Fitting a minibinder to the helical face of a fungal protein

A surface that mixes oily side chains with charged and polar ones poses a chemical problem: a binder must cover the first kind without stranding the second away from water and partners. Here that surface belongs to a transcription factor domain-containing protein from an unclassified Pseudogymnoascus, and the sequence may be a single domain of it.

Target sequence: MLDSRISSLIGSSKSSMWSTKDYLLGVQAMIIYQIIRLFDGDIRQRANAEAQFGILETWTSQLHSTSHTYYNESDTESPYQRWIFIESARRTVTMSFMVQAIYLILKDGFCTSVPQMTMLPVSVNGALWAASEDSWWETTFGLGGELITYQDFLMQWNGGQALYTGTYESILLGACKHNVRRPPLMLL

Starting binder, 65 residues in three helices: MNEKISKAYAHLLDIYKARKSYPEEAEQYKEEIEAGVDYLKKKVKESGENAEEIIKQLDEIKKDL

In silico complex, binder last:
């Protein structure tokens, strides 16, 4: 049952000191439950999901702020594993914002956190996420890829730049259709 | 419909990729990922579209948890 699993997850966050890895895993799990409850749930499930946006926002903020410290302090992970963790954190933070923004725009017509979301980092070379470990090493020499803001990613795409467009990037691009960045030509 | 399916699918692919790189942590929140897989399989079957490859990938994700 979703309710008991969510209560257990939240209880875990209160009963132990979560590391950055715990926040990543917890936010990833909660995003799944929020998608199910907000977009396919009954009235009770949607109300519960709305009540728990604050918890998800707090976990997302912790994950975002601590991911840089994690990258600098780990000696036991390979550079590839460290990059996968950091890129996972970036993608997870952005997806967390996006789920809330899409829901609130559909419900209320706006979301006040959209400006904050568009300043989140996006990998310039999205193909690195799809790459094998060997290909990642050959491309990055252990240093990982270049970052831009989500806003700059959208500007490059609109400017005709050839950007990698996997499933995640398609979601980033699809979300911009709900922004006021492109005024609707059919409404006057 | 299609946007909700796409978001959940992209998120599950990202989780799967990340957890393959961290096999010792792969057991944490396994049930939550399984719930996402089961949800997506149901929604893909309900859509009636070209679903066979997506269901195959979801089954592989669930097997490797």
């Amino acid at each position: 049952m979703l309710d008991s699993r969510i209560s257990s997850l939240i209880g875990s966050s209160k009963s132990s000191m979560w590391s950055t890895k715990d926040y990543l895993l917890g936010v990833q799990a909660m995003i799944i439950y929020q998608i199910i409850r907000l977009f396919d749930g009954d009235i009770r499930q949607r109300a519960n999901a709305e009540a728990q946006f604050g918890i998800l926002e707090t976990w997302t903020s912790q994950l975002h702020s601590t991911s840089h410290t994690y990258y600098n302090e780990s000696d036991t992970e390979s550079p590839y594993q460290r990059w996968i963790f950091i890129e996972s954190a970036r993608r997870t933070v952005t997806m967390s914002f996006m789920v809330q923004a899409i829901y609130l725009i559909l419900k209320d017509g706006f979301c006040t956190s959209v400006p904050q979301m568009t300043m989140l980092p996006v990998s310039v070379n999205g193909a690195l996420w799809a790459a094998s470990e060997d290909s990642w090493w050959e491309t990055t020499f252990g240093l990982g890829g270049e970052l831009i803001t989500y806003q700059d990613f959208l500007m490059q795409w609109n400017g005709g730049q050839a950007l990698y467009t996997g499933t995640y990037e398609s979601i980033l691009l699809g979300a911009c259709k709900h922004n006021v960045r492109r005024p609707p030509l059919m409404l006057l | 419909m299609n946007e909700k399916i796409s978001k959940a699918y992209a998120h599950l692919l990202d989780i799967y990729k990340a957890r393959k790189s961290y096999p010792e942590e792969a057991e944490q929140y396994k049930e939550e990922i399984e719930a996402g897989v089961d949800y997506l399989k149901k929604k893909v079957k309900e859509s009636g579209e070209n679903a066979e490859e997506i269901i195959k990938q979801l089954d592989e994700i669930k097997k490797d948890l």

All structures and binding effects here are inferred by computation, not observed. Substitutions are in the binder, and each variant is compared with its parent, the best design up to that point.

Problem. Is predicted binding worse or better with A18→K?

Solution. Much worse. A18, in the binder's first helix, only grazes the target's I84, S88 and W129. A long, charged lysine may be hard to accommodate in this parent, but the variant has no reliable pose to examine. The starting design stays.

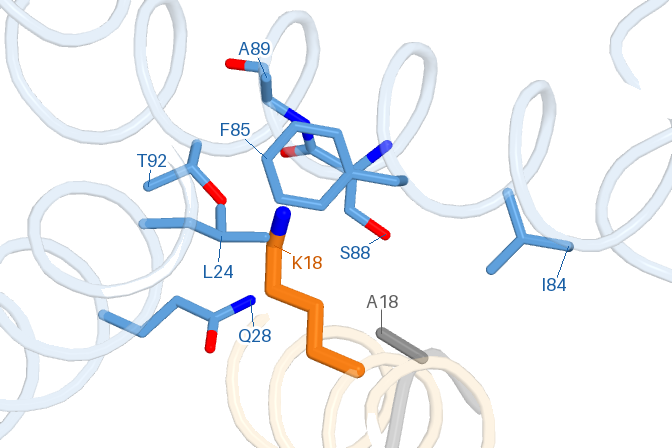
A18→K overlaid on the parent's pose near target L24, I84, F85 and S88, with the old side chain gray, the new one orange and target residues blue. The close-ups each come from a single predicted structure, whose polar contacts are dashed; the discussion ignores those that don't recur across predictions.

Problem. Does the S21→G variant hold the target more tightly?

Solution. Seemingly not; its predicted grip loosens sharply. Binder S21, ending the first helix, rests against target I84 and makes a backbone hydrogen bond to target Q81. Glycine's flexibility may unsettle this arrangement, and no dependable pose emerges.

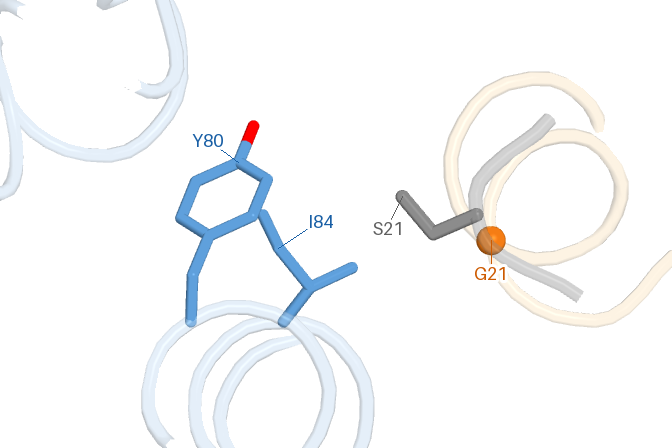
S21→G beside target Y80 and I84.

Problem. Does N2→F + Y29→Q outperform the parent at binding?

Solution. No, it is predicted to underperform badly, with its placement uncertain. Binder N2 has no lasting target contact, whereas the loop residue Y29 covers the target's L9, L25, G26 and A29. Losing an aromatic ring over that nonpolar patch is a plausible cause, but neither substitution is tested alone.

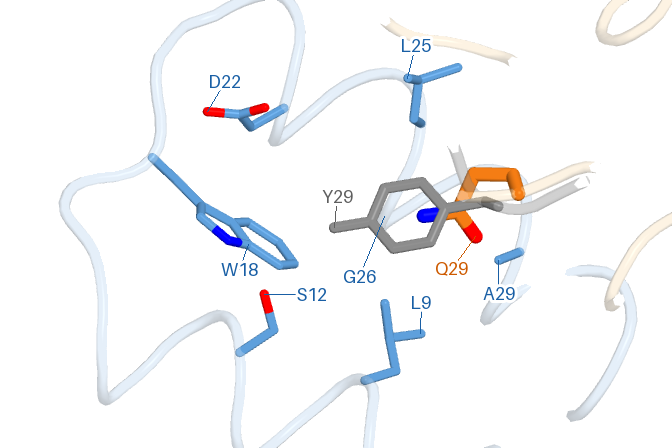
Y29→Q near target L9, L25, G26 and A29.

Problem. Is binding expected to be worse or better with Y9→L?

Solution. Far worse, and the model cannot place the binder convincingly. Y9, in the binder's first helix, makes no persistent target contact in this parent, so the interface offers no explanation.

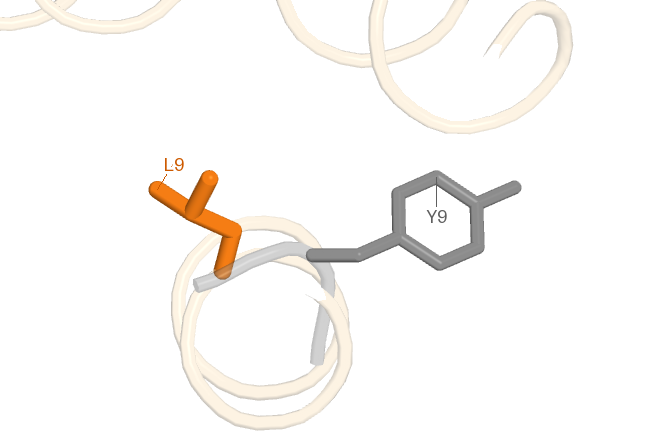
Y9→L, with no target residue near enough to draw.

Problem. Does L13→N give a tighter hold?

Solution. Seemingly not; the modelled hold is much weaker, with no trustworthy pose. Binder L13 merely brushes target T167. Asparagine is more polar and forms helices less readily than leucine, so the cost may lie within the first helix itself.

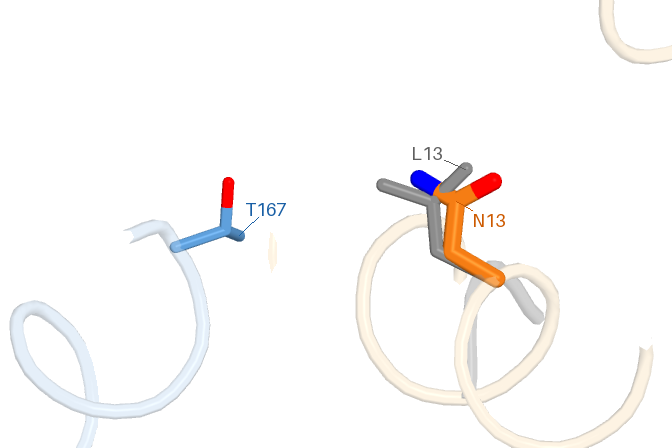
L13→N next to target T167.

Problem. Does A18→K + Y22→N outperform the parent?

Solution. No, it falls far short in predicted binding and lacks a settled pose. In the parent, the binder's loop residue Y22 lies against target K21, E77, Q81 and F85. Asparagine is too small to cover that area, but A18→K alone already does poorly, so Y22→N cannot be assigned the blame.

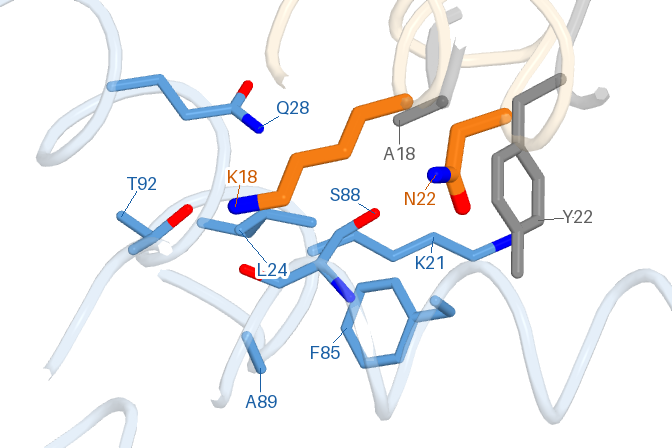
A18→K + Y22→N overlaid on the parent's pose near target K21, L24, F85 and S88.

Problem. Is computed binding worse or better with H11→I + E31→S?

Solution. Much worse. Binder H11, midway along the first helix, hydrogen-bonds to the backbone of target Q28 and packs against target I31 and I32. Isoleucine's side chain cannot form that bond, and serine shortens binder E31, which reaches target R5 from the third helix. Either loss could matter, and the new pose is too uncertain to interpret.

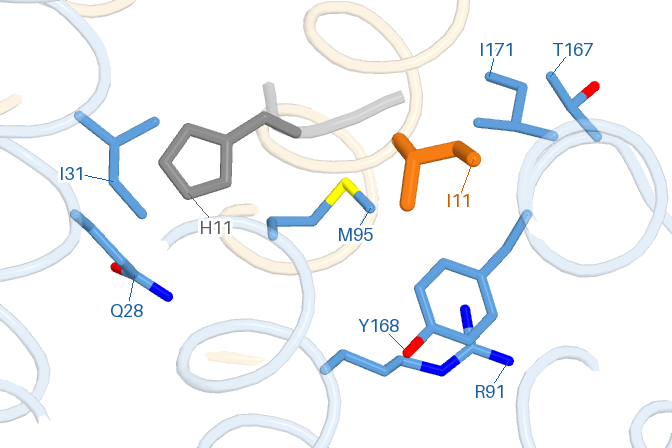
H11→I among target Q28, I31, M95 and Y168.

Problem. Does the I15→Q variant grip more firmly?

Solution. Seemingly not; the predicted grip slackens greatly, leaving no credible pose. Binder I15 sits against target Q28 and I32. Glutamine probably pays a price for bringing a polar amide into this snug contact.

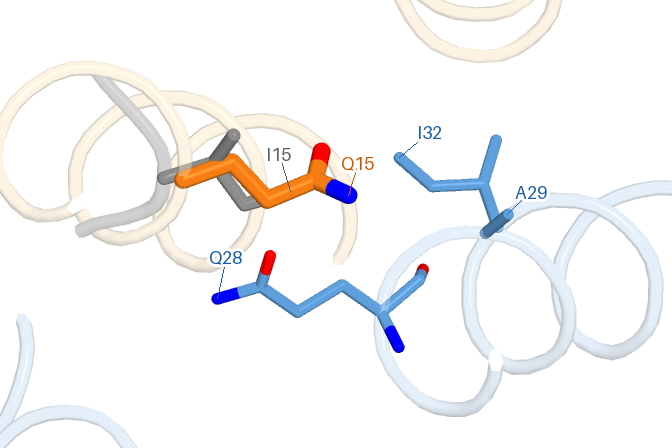
I15→Q facing target Q28, A29 and I32.

Problem. Does A8→L + A18→K outperform the parent?

Solution. Yes, by a wide predicted margin. Binder A8 touches only target I35, while leucine also reaches target I32. Binder K18 now lies along the target's L24, I84, F85 and S88, presumably using its hydrocarbon stem. Since A18→K alone does poorly, leucine makes the difference when K18 is present, perhaps by anchoring the helix on the nonpolar surface. Whether lysine adds anything is unknown, because A8→L is never tried alone. Both substitutions pass into the new parent.

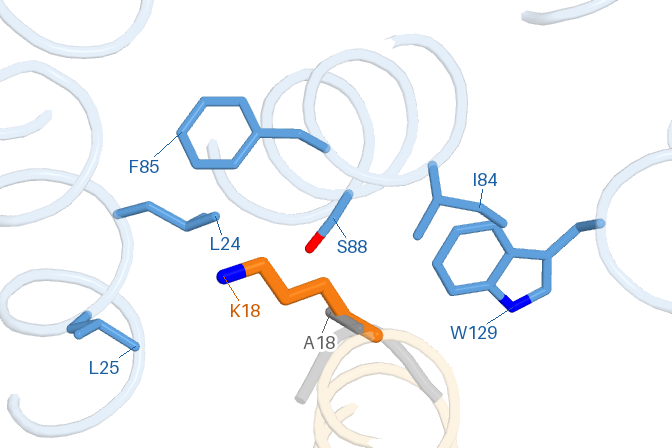
A18→K near target L24, I84, F85 and S88.

Problem. Is predicted binding worse or better with H11→I in this parent?

Solution. Far worse. The hydrogen bond to the backbone of target Q28 disappears, the binder shifts, and isoleucine settles against target M95, T167, Y168 and I171. Binder K4 also leaves target F39. The polar side chain at position 11 appears to hold the helix in register, which new oily contacts do not replace.

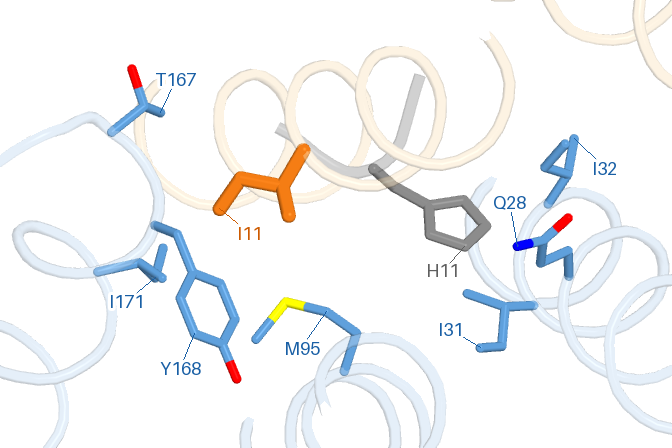
H11→I amid target Q28, M95, T167, Y168 and I171.

Problem. Does K4→R + E31→D hold on more tightly?

Solution. Seemingly not; the computed hold loosens greatly. The binder adopts a different pose, with R4 leaving target F39 for target I102 and G174 and hydrogen-bonding to the backbone of target I171. The shorter binder D31 loses the salt bridge E31 makes with target R5. Both substitutions keep their charge, so reach and shape probably matter, though their effects cannot be separated.

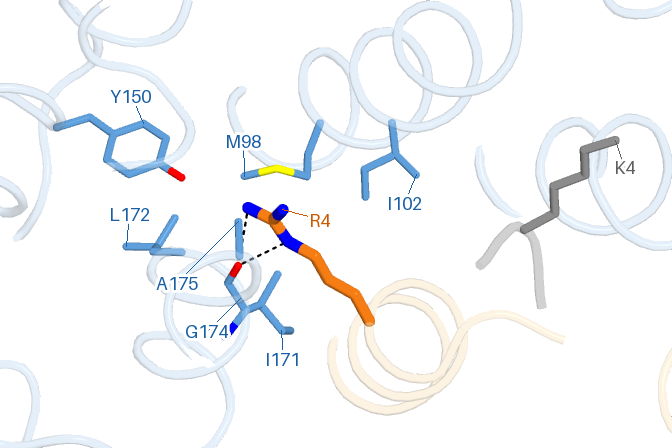
K4→R near target I102, I171 and G174, with the old binder overlaid on the new pose.

Problem. Does K7→I outperform the parent?

Solution. Yes, it is predicted to bind better. Binder K7 lies among the target's nonpolar M95, M98, I102 and I171. Isoleucine keeps only the I171 contact, so the gain may come from removing a charge from oily surroundings. Elsewhere, binder E3, Y9 and H11 pick up target I102, T167 and M95, respectively, while binder L8 loses target I32. This variant becomes the parent.

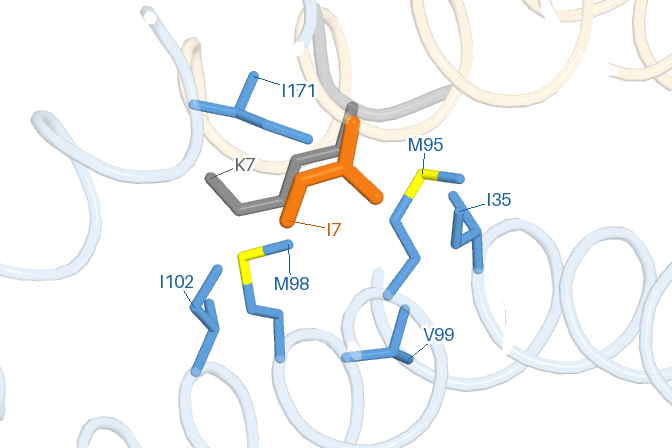
K7→I near target M95, M98, I102 and I171.

Problem. Is modelled binding worse or better with H11→N + Y39→W?

Solution. Neither; it is about unchanged. Binder N11 gives up target I32 but preserves the hydrogen bond to the backbone of target Q28, supporting the idea that this bond matters. In the third helix, binder W39 keeps tyrosine's contacts with target I36 and D40, adds target I35, and hydrogen-bonds to D40. One substitution could be offsetting the other, and neither is kept.

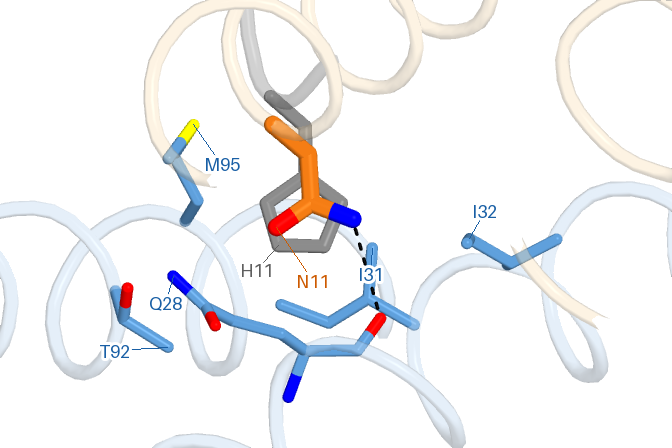
H11→N beside target Q28, I31, I32 and M95.

Problem. Does S21→P tighten the hold?

Solution. Seemingly not; the predicted hold weakens markedly. Proline loses the backbone hydrogen bond to target Q81, and binder D14 no longer packs against target R91. With flexible glycine and rigid proline both faring poorly, this helix end probably needs a backbone geometry that serine supports.

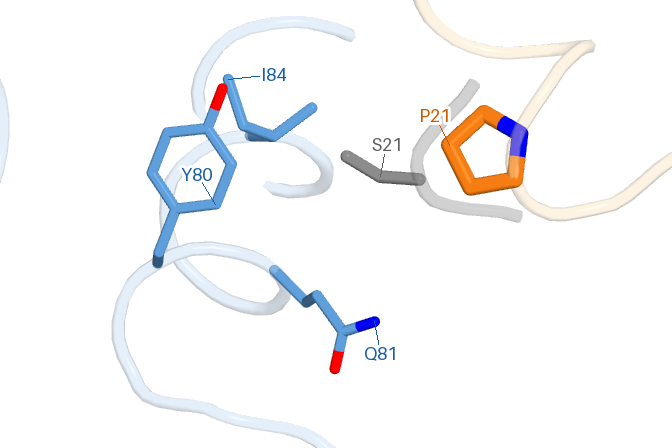
S21→P near target Y80, Q81 and I84.

Problem. Does Y22→N outperform the parent?

Solution. No, they are predicted to perform alike. Binder Y22 packs against target E77, Q81 and F85 and hydrogen-bonds to E77 and Q81, while asparagine merely touches Q81. A new salt bridge from binder E25 to target K21 may compensate, or the ring may contribute little here. The parent stays.

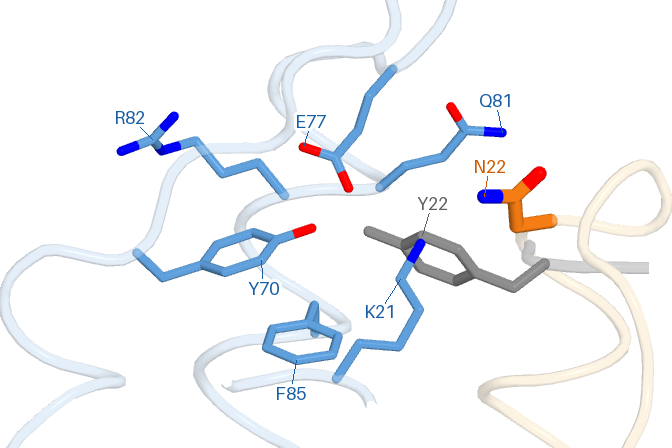
Y22→N near target E77, Q81 and F85.

Problem. Is binding expected to be worse or better with A10→K + Y22→N?

Solution. Neither; it stays about level. Binder A10 only skims the target, whereas lysine packs against target Y168 but brings its charge near the likewise positive target R91, effects that may cancel. Binder N22 has no steady contact, again suggesting that this parent can spare the tyrosine. Neither substitution is kept.

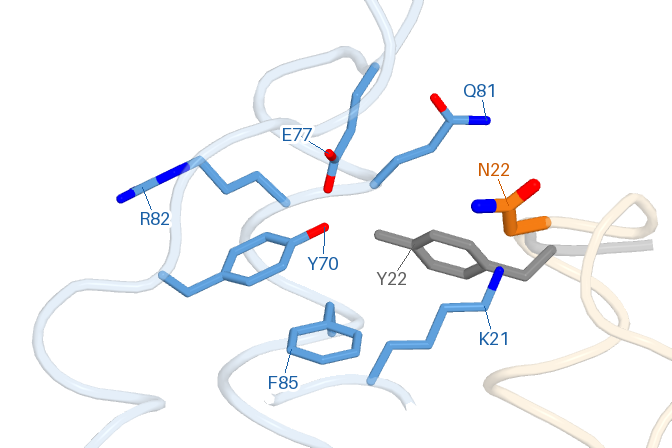
Y22→N with target K21, E77, Q81 and F85.

The best design overall carries K7→I + A8→L + A18→K. It has a confidently modelled interface and is predicted to bind far better than the start.

Final binder: MNEKISILYAHLLDIYKKRKSYPEEAEQYKEEIEAGVDYLKKKVKESGENAEEIIKQLDEIKKDL

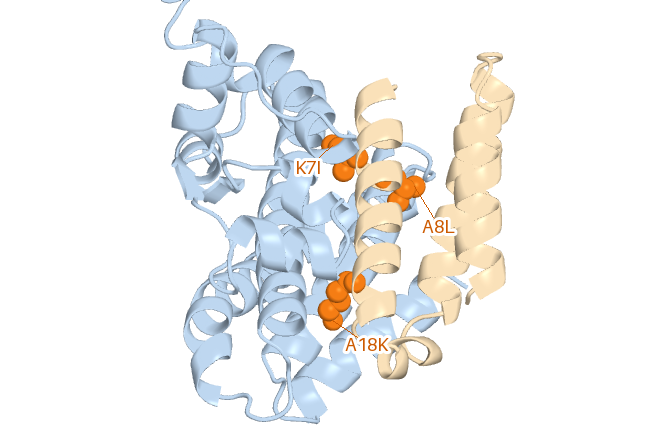
The final complex, with the target pale blue, the binder pale orange and side chains that differ from the start as orange spheres.

The predictions favor a binder whose first helix carries most of the interface. They prefer nonpolar side chains at binder positions 7 and 8, against target I171 and I35, and isoleucine at 15, against target Q28. Position 11 appears to need a hydrogen bond to that glutamine's backbone, supplied by histidine or possibly asparagine. Serine suits position 21, and lysine at 18 is favored only alongside L8. Binder Y9 and L13, which finish against target T167, are best retained, while position 22 tolerates a smaller residue in the final design.

Binder D14 pairs with target R91 and W129, and binder K43 with target D40, though neither is varied. Binder K4, Y29 and E31 are changed only in paired substitutions, all unfavorable, so keeping them is prudent. The predictions argue against charge at 7, isoleucine at 11, polar amides at 13 and 15, and glycine or proline at 21.